# Mutations in a minibinder against a Bacteroidales PepSY-like protein

The target was a putative beta-lactamase-inhibitor-like, PepSY-like domain-containing protein from Bacteroidales, and the sequence used may represent a single domain. The binding site lay mainly on its strands and adjoining loops, with a contribution from the helical N-terminal segment. The 67-residue minibinder approached this surface with two helices.

Target sequence: MKKLFALFIGLAALQTVACADDKPIALKDLPAAAQQFLKQYFPDVKATYAKVDNDLWGKNYDVLMADGSSVEFDKNGNWTDVSCKASQVPAAVIPQAIRNHVAQQHPDQRIVSIDRDSKDYEVKLSNGVELKFDLKFNLIGFDD

Starting binder sequence: SLSPDEIFIIRVSTLHNMMEIVEDLIEKEKDEKTKKELEELYAFLAEIAYRVWKGHKRYEKAQKANN

Here is the predicted structure of the unmutated complex.
């Protein structure tokens, strides 16, 4: 079956490109680690759109899935943001200490978003509560 | 009434379905001019899906800033 991801690249050619502009890409042009992550954790969900953001701080990659889920990756293909608004973030993506905290302190809530950077993890629950953890998984913030 | 998240999910899924229909039409089309116009429509739908996604991200940021 043919895939139309090559048509995605044509979109960038049709738009006047400014420096540091977002550009569509085919899934095959994502970093290998990002492709592996999508295959492993989102095997049955089709990607609707993928884009590379090329700015002064380097590249990042954004993928939108057909169900509204999305994943952002750094320049090396390591995830930085996973959002699953219609469902929940796959448990294996979430550090066990964070999963345990949410199961204990928020037992009726699903984790619908997780992001991480060099300093912390931030988690959003299905009821809108946001939790922030340091890299040792200590809770350092709460926002409802 | 539908929440902003529900509206977002409906918009993305609807755009994805339209893109699949256009993809099937491109595959069957023999006229190169018509095929090119369909390819441009596909690219346009993909750009709308991205704009919907990016706009929803900005909405979420604004909601967090107001809390």
């Amino acid at each position: 079956m043919k895939k139309l991801f090559a048509l995605f690249i044509g979109l960038a050619a049709l738009q006047t490109v400014a420096c540091a502009d977002d550009k569509p890409i085919a899934l095959k042009d994502l970093p290998a680690a990002a492709q592996q992550f999508l295959k492993q954790y989102f095997p049955d969900v089709k990607a609707t759109y993928a884009k590379v953001d090329n700015d002064l701080w380097g590249k990042n990659y954004d993928v939108l899935m057909a169900d509204g889920s999305s994943v952002e990756f750094d320049k090396n293909g390591n995830w930085t943001d996973v959002s699953c608004k219609a469902s929940q973030v796959p448990a294996a993506v979430i550090p066990q200490a964070i999963r345990n905290h949410v199961a204990q302190q928020h037992p009726d809530q699903r984790i619908v978003s997780i992001d991480r950077d060099s300093k912390d993890y931030e988690v959003k629950l299905s009821n809108g509560v946001e939790l922030k953890f340091d890299l040792k998984f200590n809770l350092i913030g709460f926002d409802d | 009434s539908l929440s902003p998240d529900e509206i977002f999910i409906i918009r993305v899924s609807t755009l994805h379905n339209m893109m699949e229909i256009v993809e099937d039409l491109i595959e069957k089309e023999k006229d190169e001019k018509t095929k090119k116009e369909l390819e441009e429509l596909y690219a346009f739908l993909a750009e709308i899906a991205y704009r919907v996604w990016k706009g929803h991200k900005r909405y979420e940021k604004a909601q967090k800033a107001n809390n």

All structures and binding outcomes were computational predictions, without experimental support. Each variant was built on and compared with the current lead, initially the starting binder. All mutations refer to the binder.

## Variant 1: p.Asp5Phe

The p.Asp5Phe mutation reduced predicted binding. Asp5, early in helix 1, had rested against target Lys85, whereas the variant could not be placed with confidence. A bulky aromatic ring may have suited this charged neighbour less well than a small carboxylate, although no reliable structure supported that reading. Asp5 was retained.

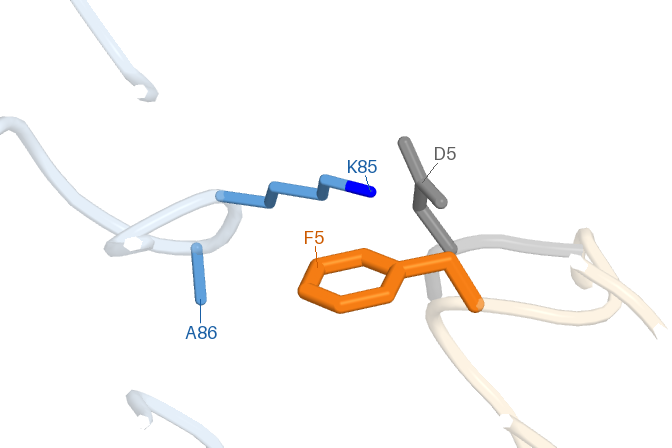
Close-up of p.Asp5Phe near target Lys85 and Ala86, with the old side chain in gray, the new one in orange and target residues in blue. Here and below, any dashes link polar atoms that lie close in one sampled model; a bond that most other predictions lack is treated as absent in the text.

## Variant 2: p.Lys54Gln

The p.Lys54Gln variant was predicted to perform far better than the current lead. Lys54, on helix 2, had formed a salt bridge with target Asp22; Gln54 only grazed Asp22 and Lys51. The binder shifted, and its His16 gained packing against target Thr48. Removing a positive charge near Lys51, or the repositioning itself, may have outweighed the lost salt bridge. This variant became the lead.

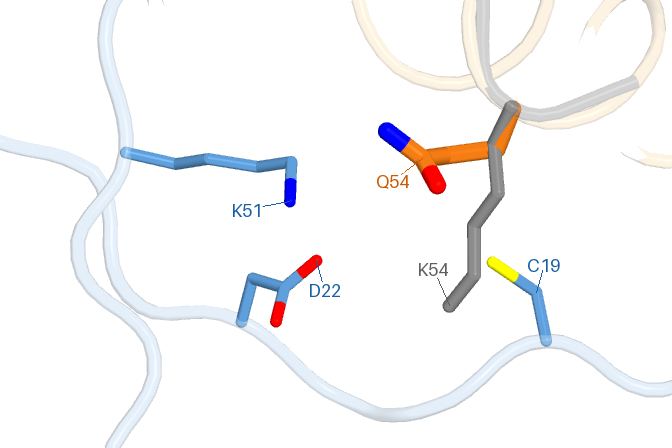
p.Lys54Gln with target Cys19, Asp22 and Lys51, the old binder superposed on the new pose.

## Variant 3: p.Ser13Met, p.Met19Lys and p.Ala49Leu

With p.Ser13Met, p.Met19Lys and p.Ala49Leu, the binder was predicted to hold the target more tightly than the current lead did. On helix 1, residue 13 stayed marginal, while Lys19 replaced methionine's packing on target Thr48 with hydrogen bonds to that residue, including its backbone. On helix 2, Leu49 packed against target Thr48, Tyr49 and Leu64, a surface that alanine had scarcely reached.

The pose shifted: binder Val12 gained contact with target Gly68, while binder Asp5 and His56 left Lys85 and binder Trp53 left Ser70. The hydrogen bonds and fuller packing were both plausible contributors, but could not be separated. All three mutations were carried forward.

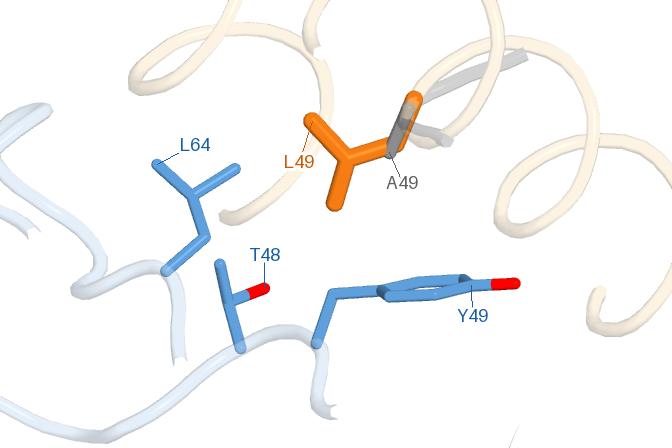
p.Ala49Leu with target Thr48, Tyr49 and Leu64, the old binder superposed on the new pose.

## Variant 4: p.Met13Arg, p.Lys19Asn and p.Tyr50Ile

Predicted binding after p.Met13Arg, p.Lys19Asn and p.Tyr50Ile was much weaker. Arg13 remained peripheral, and the shorter Asn19 lost the hydrogen bonds to target Thr48. Binder Tyr50, on helix 2, had packed against target Val17 and Tyr49 and hydrogen-bonded to Asp22; isoleucine, lacking the ring and hydroxyl, kept only the Tyr49 contact. Polar anchors thus disappeared from both helices, and either loss could have mattered. The lead was unchanged.

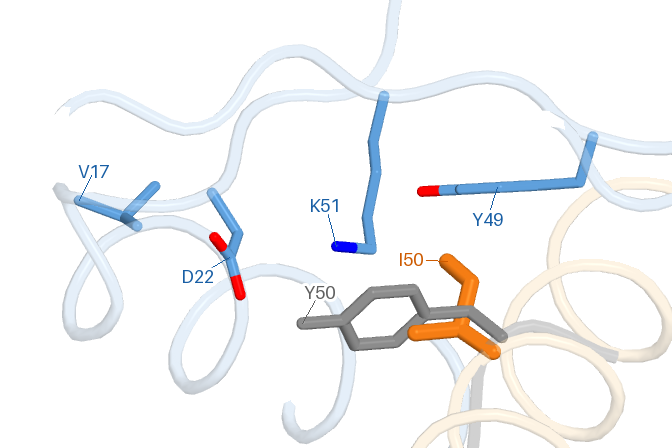
p.Tyr50Ile with target Val17, Asp22, Tyr49 and Lys51.

## Variant 5: p.Val12Met

The p.Val12Met mutation sharply reduced predicted binding. Val12, on helix 1, had nestled against target Leu64, Ala66 and Gly68, but the methionine variant yielded no reliable binding geometry. This patch probably accommodated a compact, branched side chain more readily than a long one. Valine was kept.

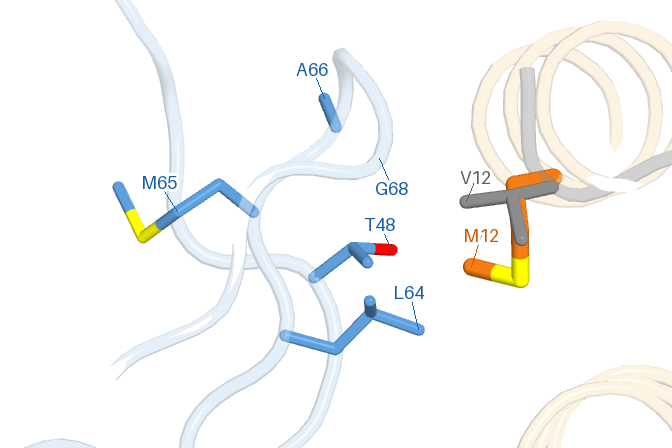
p.Val12Met with target Thr48, Leu64, Met65, Ala66 and Gly68.

## Variant 6: p.Phe8Tyr, p.Glu20Leu and p.Glu37Met

The variant carrying p.Phe8Tyr, p.Glu20Leu and p.Glu37Met performed worse than the current lead in the predictions. Tyr8 brushed target Leu64 and Gly68 as phenylalanine had, and residue 37 made no persistent contact in either form. The clearest change was on helix 1, where Leu20 could not replace the salt bridge from Glu20 to target Lys46. That loss was the likeliest cause, although it was not isolated. None of these mutations was adopted.

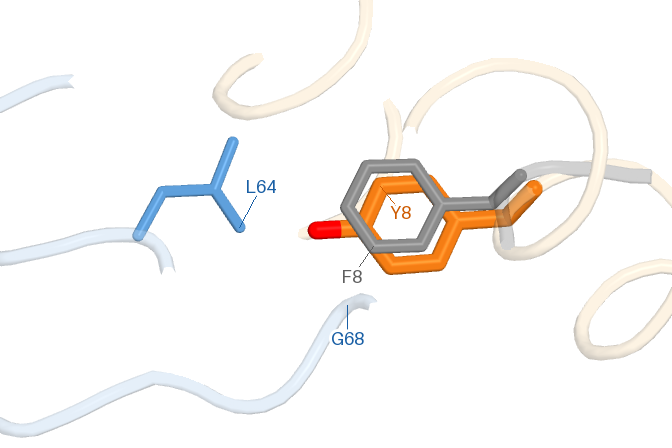
p.Phe8Tyr with target Leu64 and Gly68.

## Variant 7: p.Glu37Trp, p.Ala46Met and p.Trp53Tyr

After p.Glu37Trp, p.Ala46Met and p.Trp53Tyr, all on helix 2, the binder was expected to hold on about as tightly as the current lead. Trp37 found no stable partner, while Met46 packed against target Tyr49 more fully than alanine had. Trp53 had covered target Tyr49, Lys51, Asp62, Val63 and Leu64; the smaller tyrosine packed on Asp62, Leu64 and Ser70 and hydrogen-bonded to Asp62.

Binder Asp5 also regained target Lys85, and binder Lys57 formed a salt bridge with Glu72. Gains and losses may have cancelled, and the lead stood.

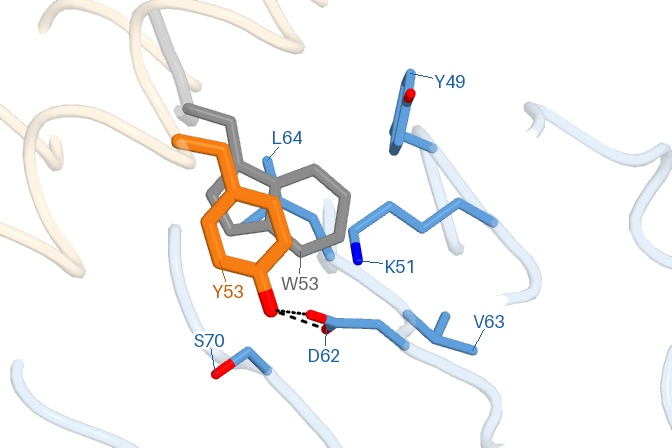
p.Trp53Tyr with target Tyr49, Lys51, Asp62, Val63, Leu64 and Ser70.

## Variant 8: p.Ala43Glu

Predicted binding after p.Ala43Glu was essentially the same. Neither residue engaged the target consistently from this helix 2 position, which probably explained why the added charge was tolerated. A salt bridge appeared between binder Lys57 and target Glu72 without evident benefit. The mutation was not retained.

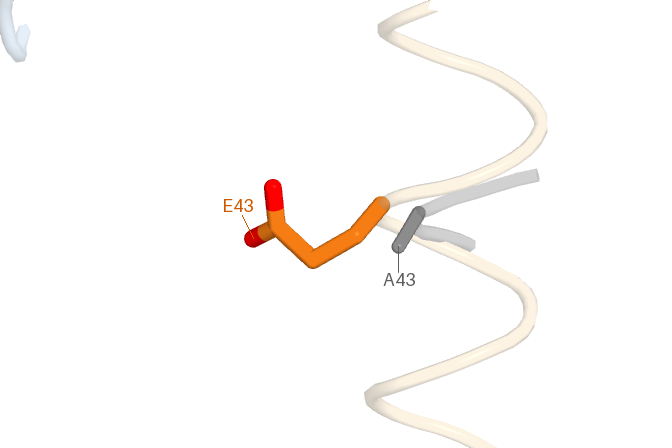
p.Ala43Glu, with no target residue close enough to be drawn.

## Variant 9: p.Glu40Met and p.Ala46Gln

Together, p.Glu40Met and p.Ala46Gln boosted predicted binding. Glu40 had lacked a steady partner, whereas Met40 packed against Phe5 and Ile9 in the target's N-terminal helix, a hydrophobic surface suited to a flexible, nonpolar side chain. Gln46 lay against target Tyr49, which alanine had only skimmed. Both mutations extended the contact made by helix 2, and their individual shares were unresolved. The pair entered the lead.

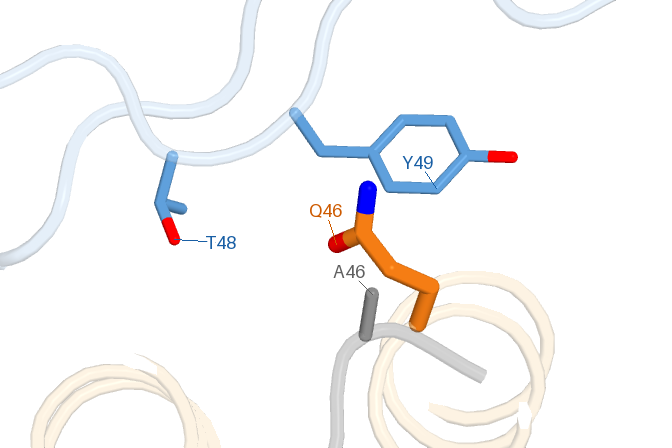
p.Ala46Gln with target Thr48 and Tyr49.

## Variant 10: p.Lys19Arg, p.Lys57Asn and p.Glu60Ala

The variant combining p.Lys19Arg, p.Lys57Asn and p.Glu60Ala was predicted to perform worse than the current lead. Arg19 preserved the hydrogen bonds to target Thr48. Further along helix 2, Asn57 lost the salt bridge to target Asp62, while also removing a like charge near Lys51, and Ala60 lost the salt bridge to target Lys85. The missing ion pairs offered an explanation, but neither could be singled out. The lead was kept.

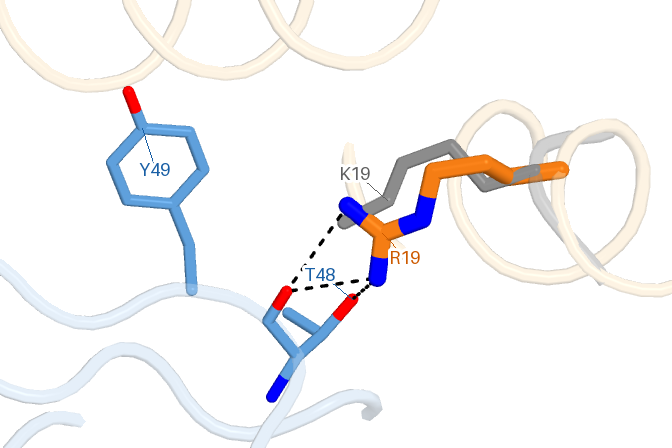
p.Lys19Arg with target Thr48 and Tyr49.

## Variant 11: p.Lys19Tyr, p.Gln46Tyr and p.Glu60Gln

With p.Lys19Tyr, p.Gln46Tyr and p.Glu60Gln, the modelled binder held the target far more loosely than the current lead did. Tyr19 made only glancing contact with target Thr48, forfeiting the hydrogen bonds, and Gln60 gave up the salt bridge to Lys85. Tyr46 kept target Tyr49 and also reached Pro24. Binder Phe8 gained packing on target Leu64, while binder His16 left Lys46. The added aromatic contacts apparently did not compensate for the polar losses, and the variant was discarded.

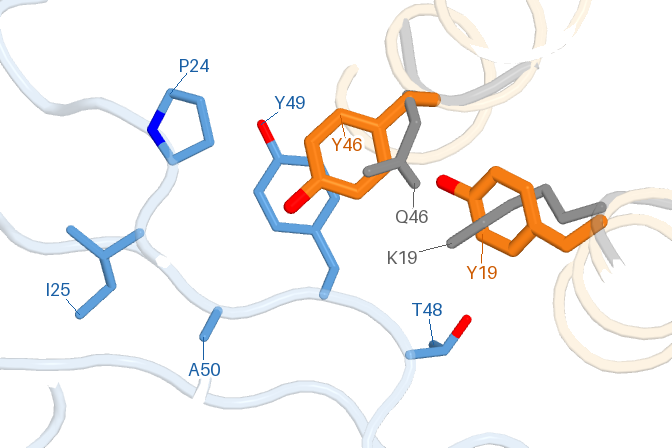
p.Gln46Tyr and p.Lys19Tyr with target Pro24, Ile25, Thr48, Tyr49 and Ala50, the old binder superposed on the new pose.

## Variant 12: p.Leu49Ala and p.Gln54Lys

Predicted binding after p.Leu49Ala and p.Gln54Lys, which both restored starting residues, was much weaker. Ala49 no longer reached target Thr48, Tyr49 or Leu64, and Lys54 merely grazed Asp22 without recovering its salt bridge. Binder Met13 gained contact with target Asp67, and binder His16 lost Lys46. The result was consistent with the earlier gains involving these positions, although it did not separate them. Leu49 and Gln54 stayed.

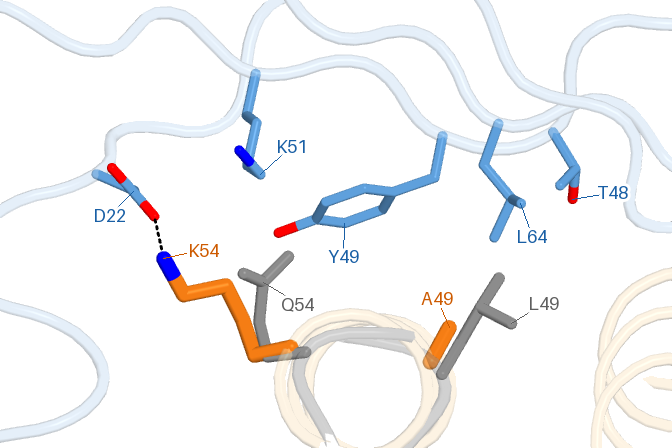
p.Leu49Ala and p.Gln54Lys with target Asp22, Thr48, Tyr49, Lys51 and Leu64.

## Variant 13: p.Lys19Glu and p.Glu20Asp

The combination of p.Lys19Glu and p.Glu20Asp greatly reduced predicted binding. The original residues had hydrogen-bonded to target Thr48 and paired with Lys46, respectively; the variant had no dependable pose. Glutamate could not donate hydrogen bonds as lysine had, and the shorter aspartate might have struggled to reach Lys46, but both explanations remained inferences. Neither mutation was kept.

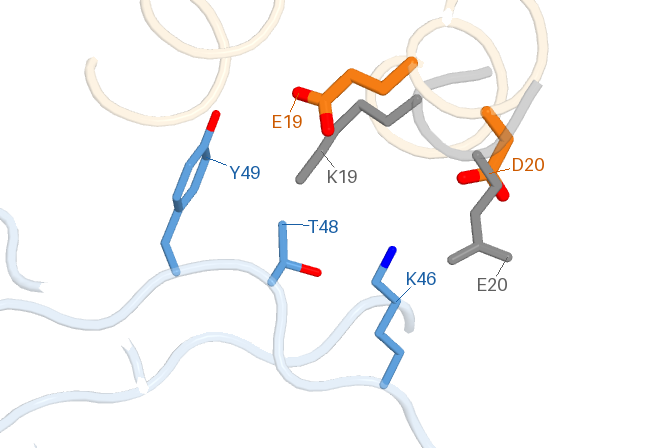
p.Lys19Glu and p.Glu20Asp with target Lys46, Thr48 and Tyr49.

## Variant 14: p.Glu20Gln and p.Trp53Met

The variant with p.Glu20Gln and p.Trp53Met performed far worse than the current lead in the predictions. Gln20 exchanged the salt bridge to target Lys46 for a hydrogen bond. Met53 kept most of tryptophan's partners but lost target Val63. Binder Leu49 also came away from Thr48 and Leu64, while binder Ile9 gained Lys85. A broad, rigid ring may have supported the neighbouring packing, although the lost charge could also have contributed. The lead was unchanged.

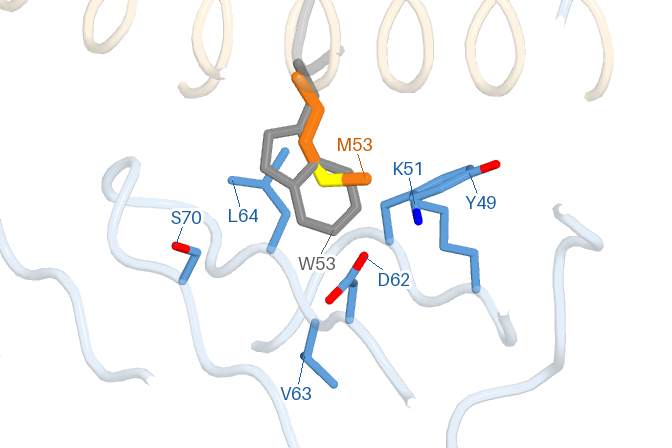
p.Trp53Met with target Tyr49, Lys51, Asp62, Val63, Leu64 and Ser70.

## Variant 15: p.His16Phe

After p.His16Phe, the binder was predicted to hold the target more loosely than the current lead did. Both rings packed from helix 1 against target Lys46, Thr48 and Ala66, but only histidine hydrogen-bonded to Thr48. This single substitution suggested that the position benefited from a polar ring atom as well as from shape. His16 was retained.

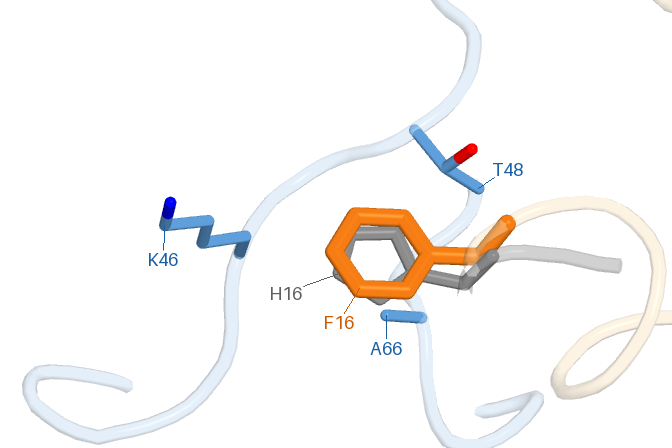
p.His16Phe with target Lys46, Thr48 and Ala66.

## Variant 16: p.Glu60Ile

Predicted binding after p.Glu60Ile was about the same. The salt bridge from helix 2 to target Lys85 gave way to a faint contact, so this ion pair appeared dispensable. By inference, the declines in variants 10 and 11 owed more to their other mutations. The lead kept Glu60.

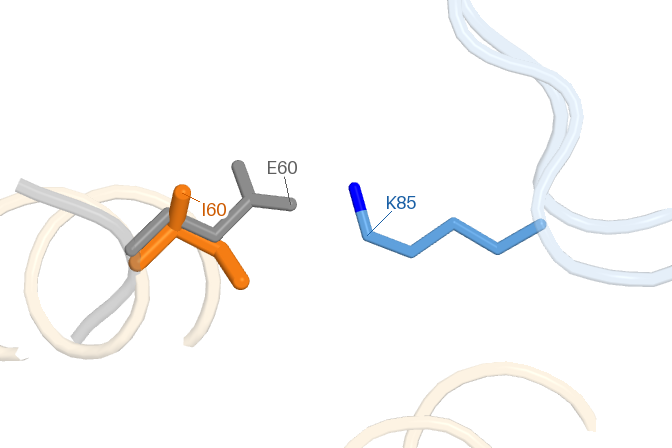
p.Glu60Ile with target Lys85.

## Variant 17: p.Val12Met, p.Ile48Leu and p.Asn67His

Introducing p.Val12Met, p.Ile48Leu and p.Asn67His markedly reduced predicted binding. Met12 kept target Leu64 and Ala66 but exchanged Gly68 for Asp67. Two previously unengaged positions made contact: Leu48, on helix 2, grazed target Ala12 and Gln15, and the terminal His67 hydrogen-bonded to Asp143.

The pose shifted, bringing binder Arg51 onto target Val17 while breaking the His16 contact with target Lys46 and the Tyr50 hydrogen bond to target Asp22. Met12 was the main suspect, given its effect alone in variant 5. The variant was not adopted.

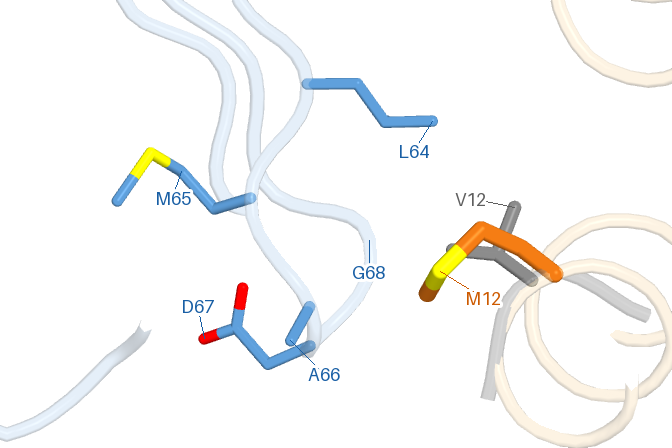
p.Val12Met with target Leu64, Met65, Ala66, Asp67 and Gly68, the old binder superposed on the new pose.

## Final design and the target's preferences

Variant 9 was the best design overall, carrying p.Ser13Met, p.Met19Lys, p.Glu40Met, p.Ala46Gln, p.Ala49Leu and p.Lys54Gln. It had a confidently modelled interface and was predicted to bind far better than the starting binder.

Final binder sequence: SLSPDEIFIIRVMTLHNMKEIVEDLIEKEKDEKTKKELEMLYAFLQEILYRVWQGHKRYEKAQKANN

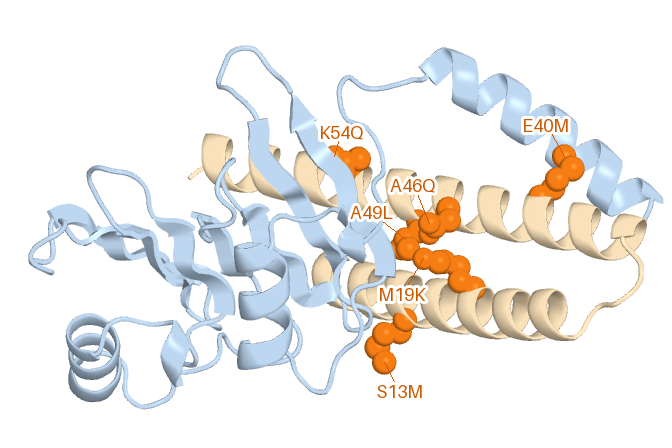
The final complex, with the target in pale blue, the binder in pale orange and side chains differing from the start as orange spheres.

On helix 1, the predictions favored compact valine at position 12 against target Leu64, Ala66 and Gly68, and a hydrogen-bonding ring at 16 beside target Thr48. Mutations made in combination also pointed to a long hydrogen-bond donor at 19 for Thr48 and glutamate at 20 for target Lys46.

On helix 2, they favored neutral glutamine over lysine at 54. Combined mutations supported leucine at 49 and an aromatic ring at 53 over the strand surface around target Tyr49 and Leu64, tyrosine at 50 reaching Asp22, and possibly lysine at 57 for Asp62. Methionine at 40 against the target's hydrophobic helix and glutamine at 46 against Tyr49 were favored as a pair. Positions 43 and 60 tolerated the single substitutions tested.

The predictions argued against phenylalanine at 5 or 16, methionine at 12, and giving up the polar contacts with target Thr48 and Lys46 in exchange for hydrophobic bulk.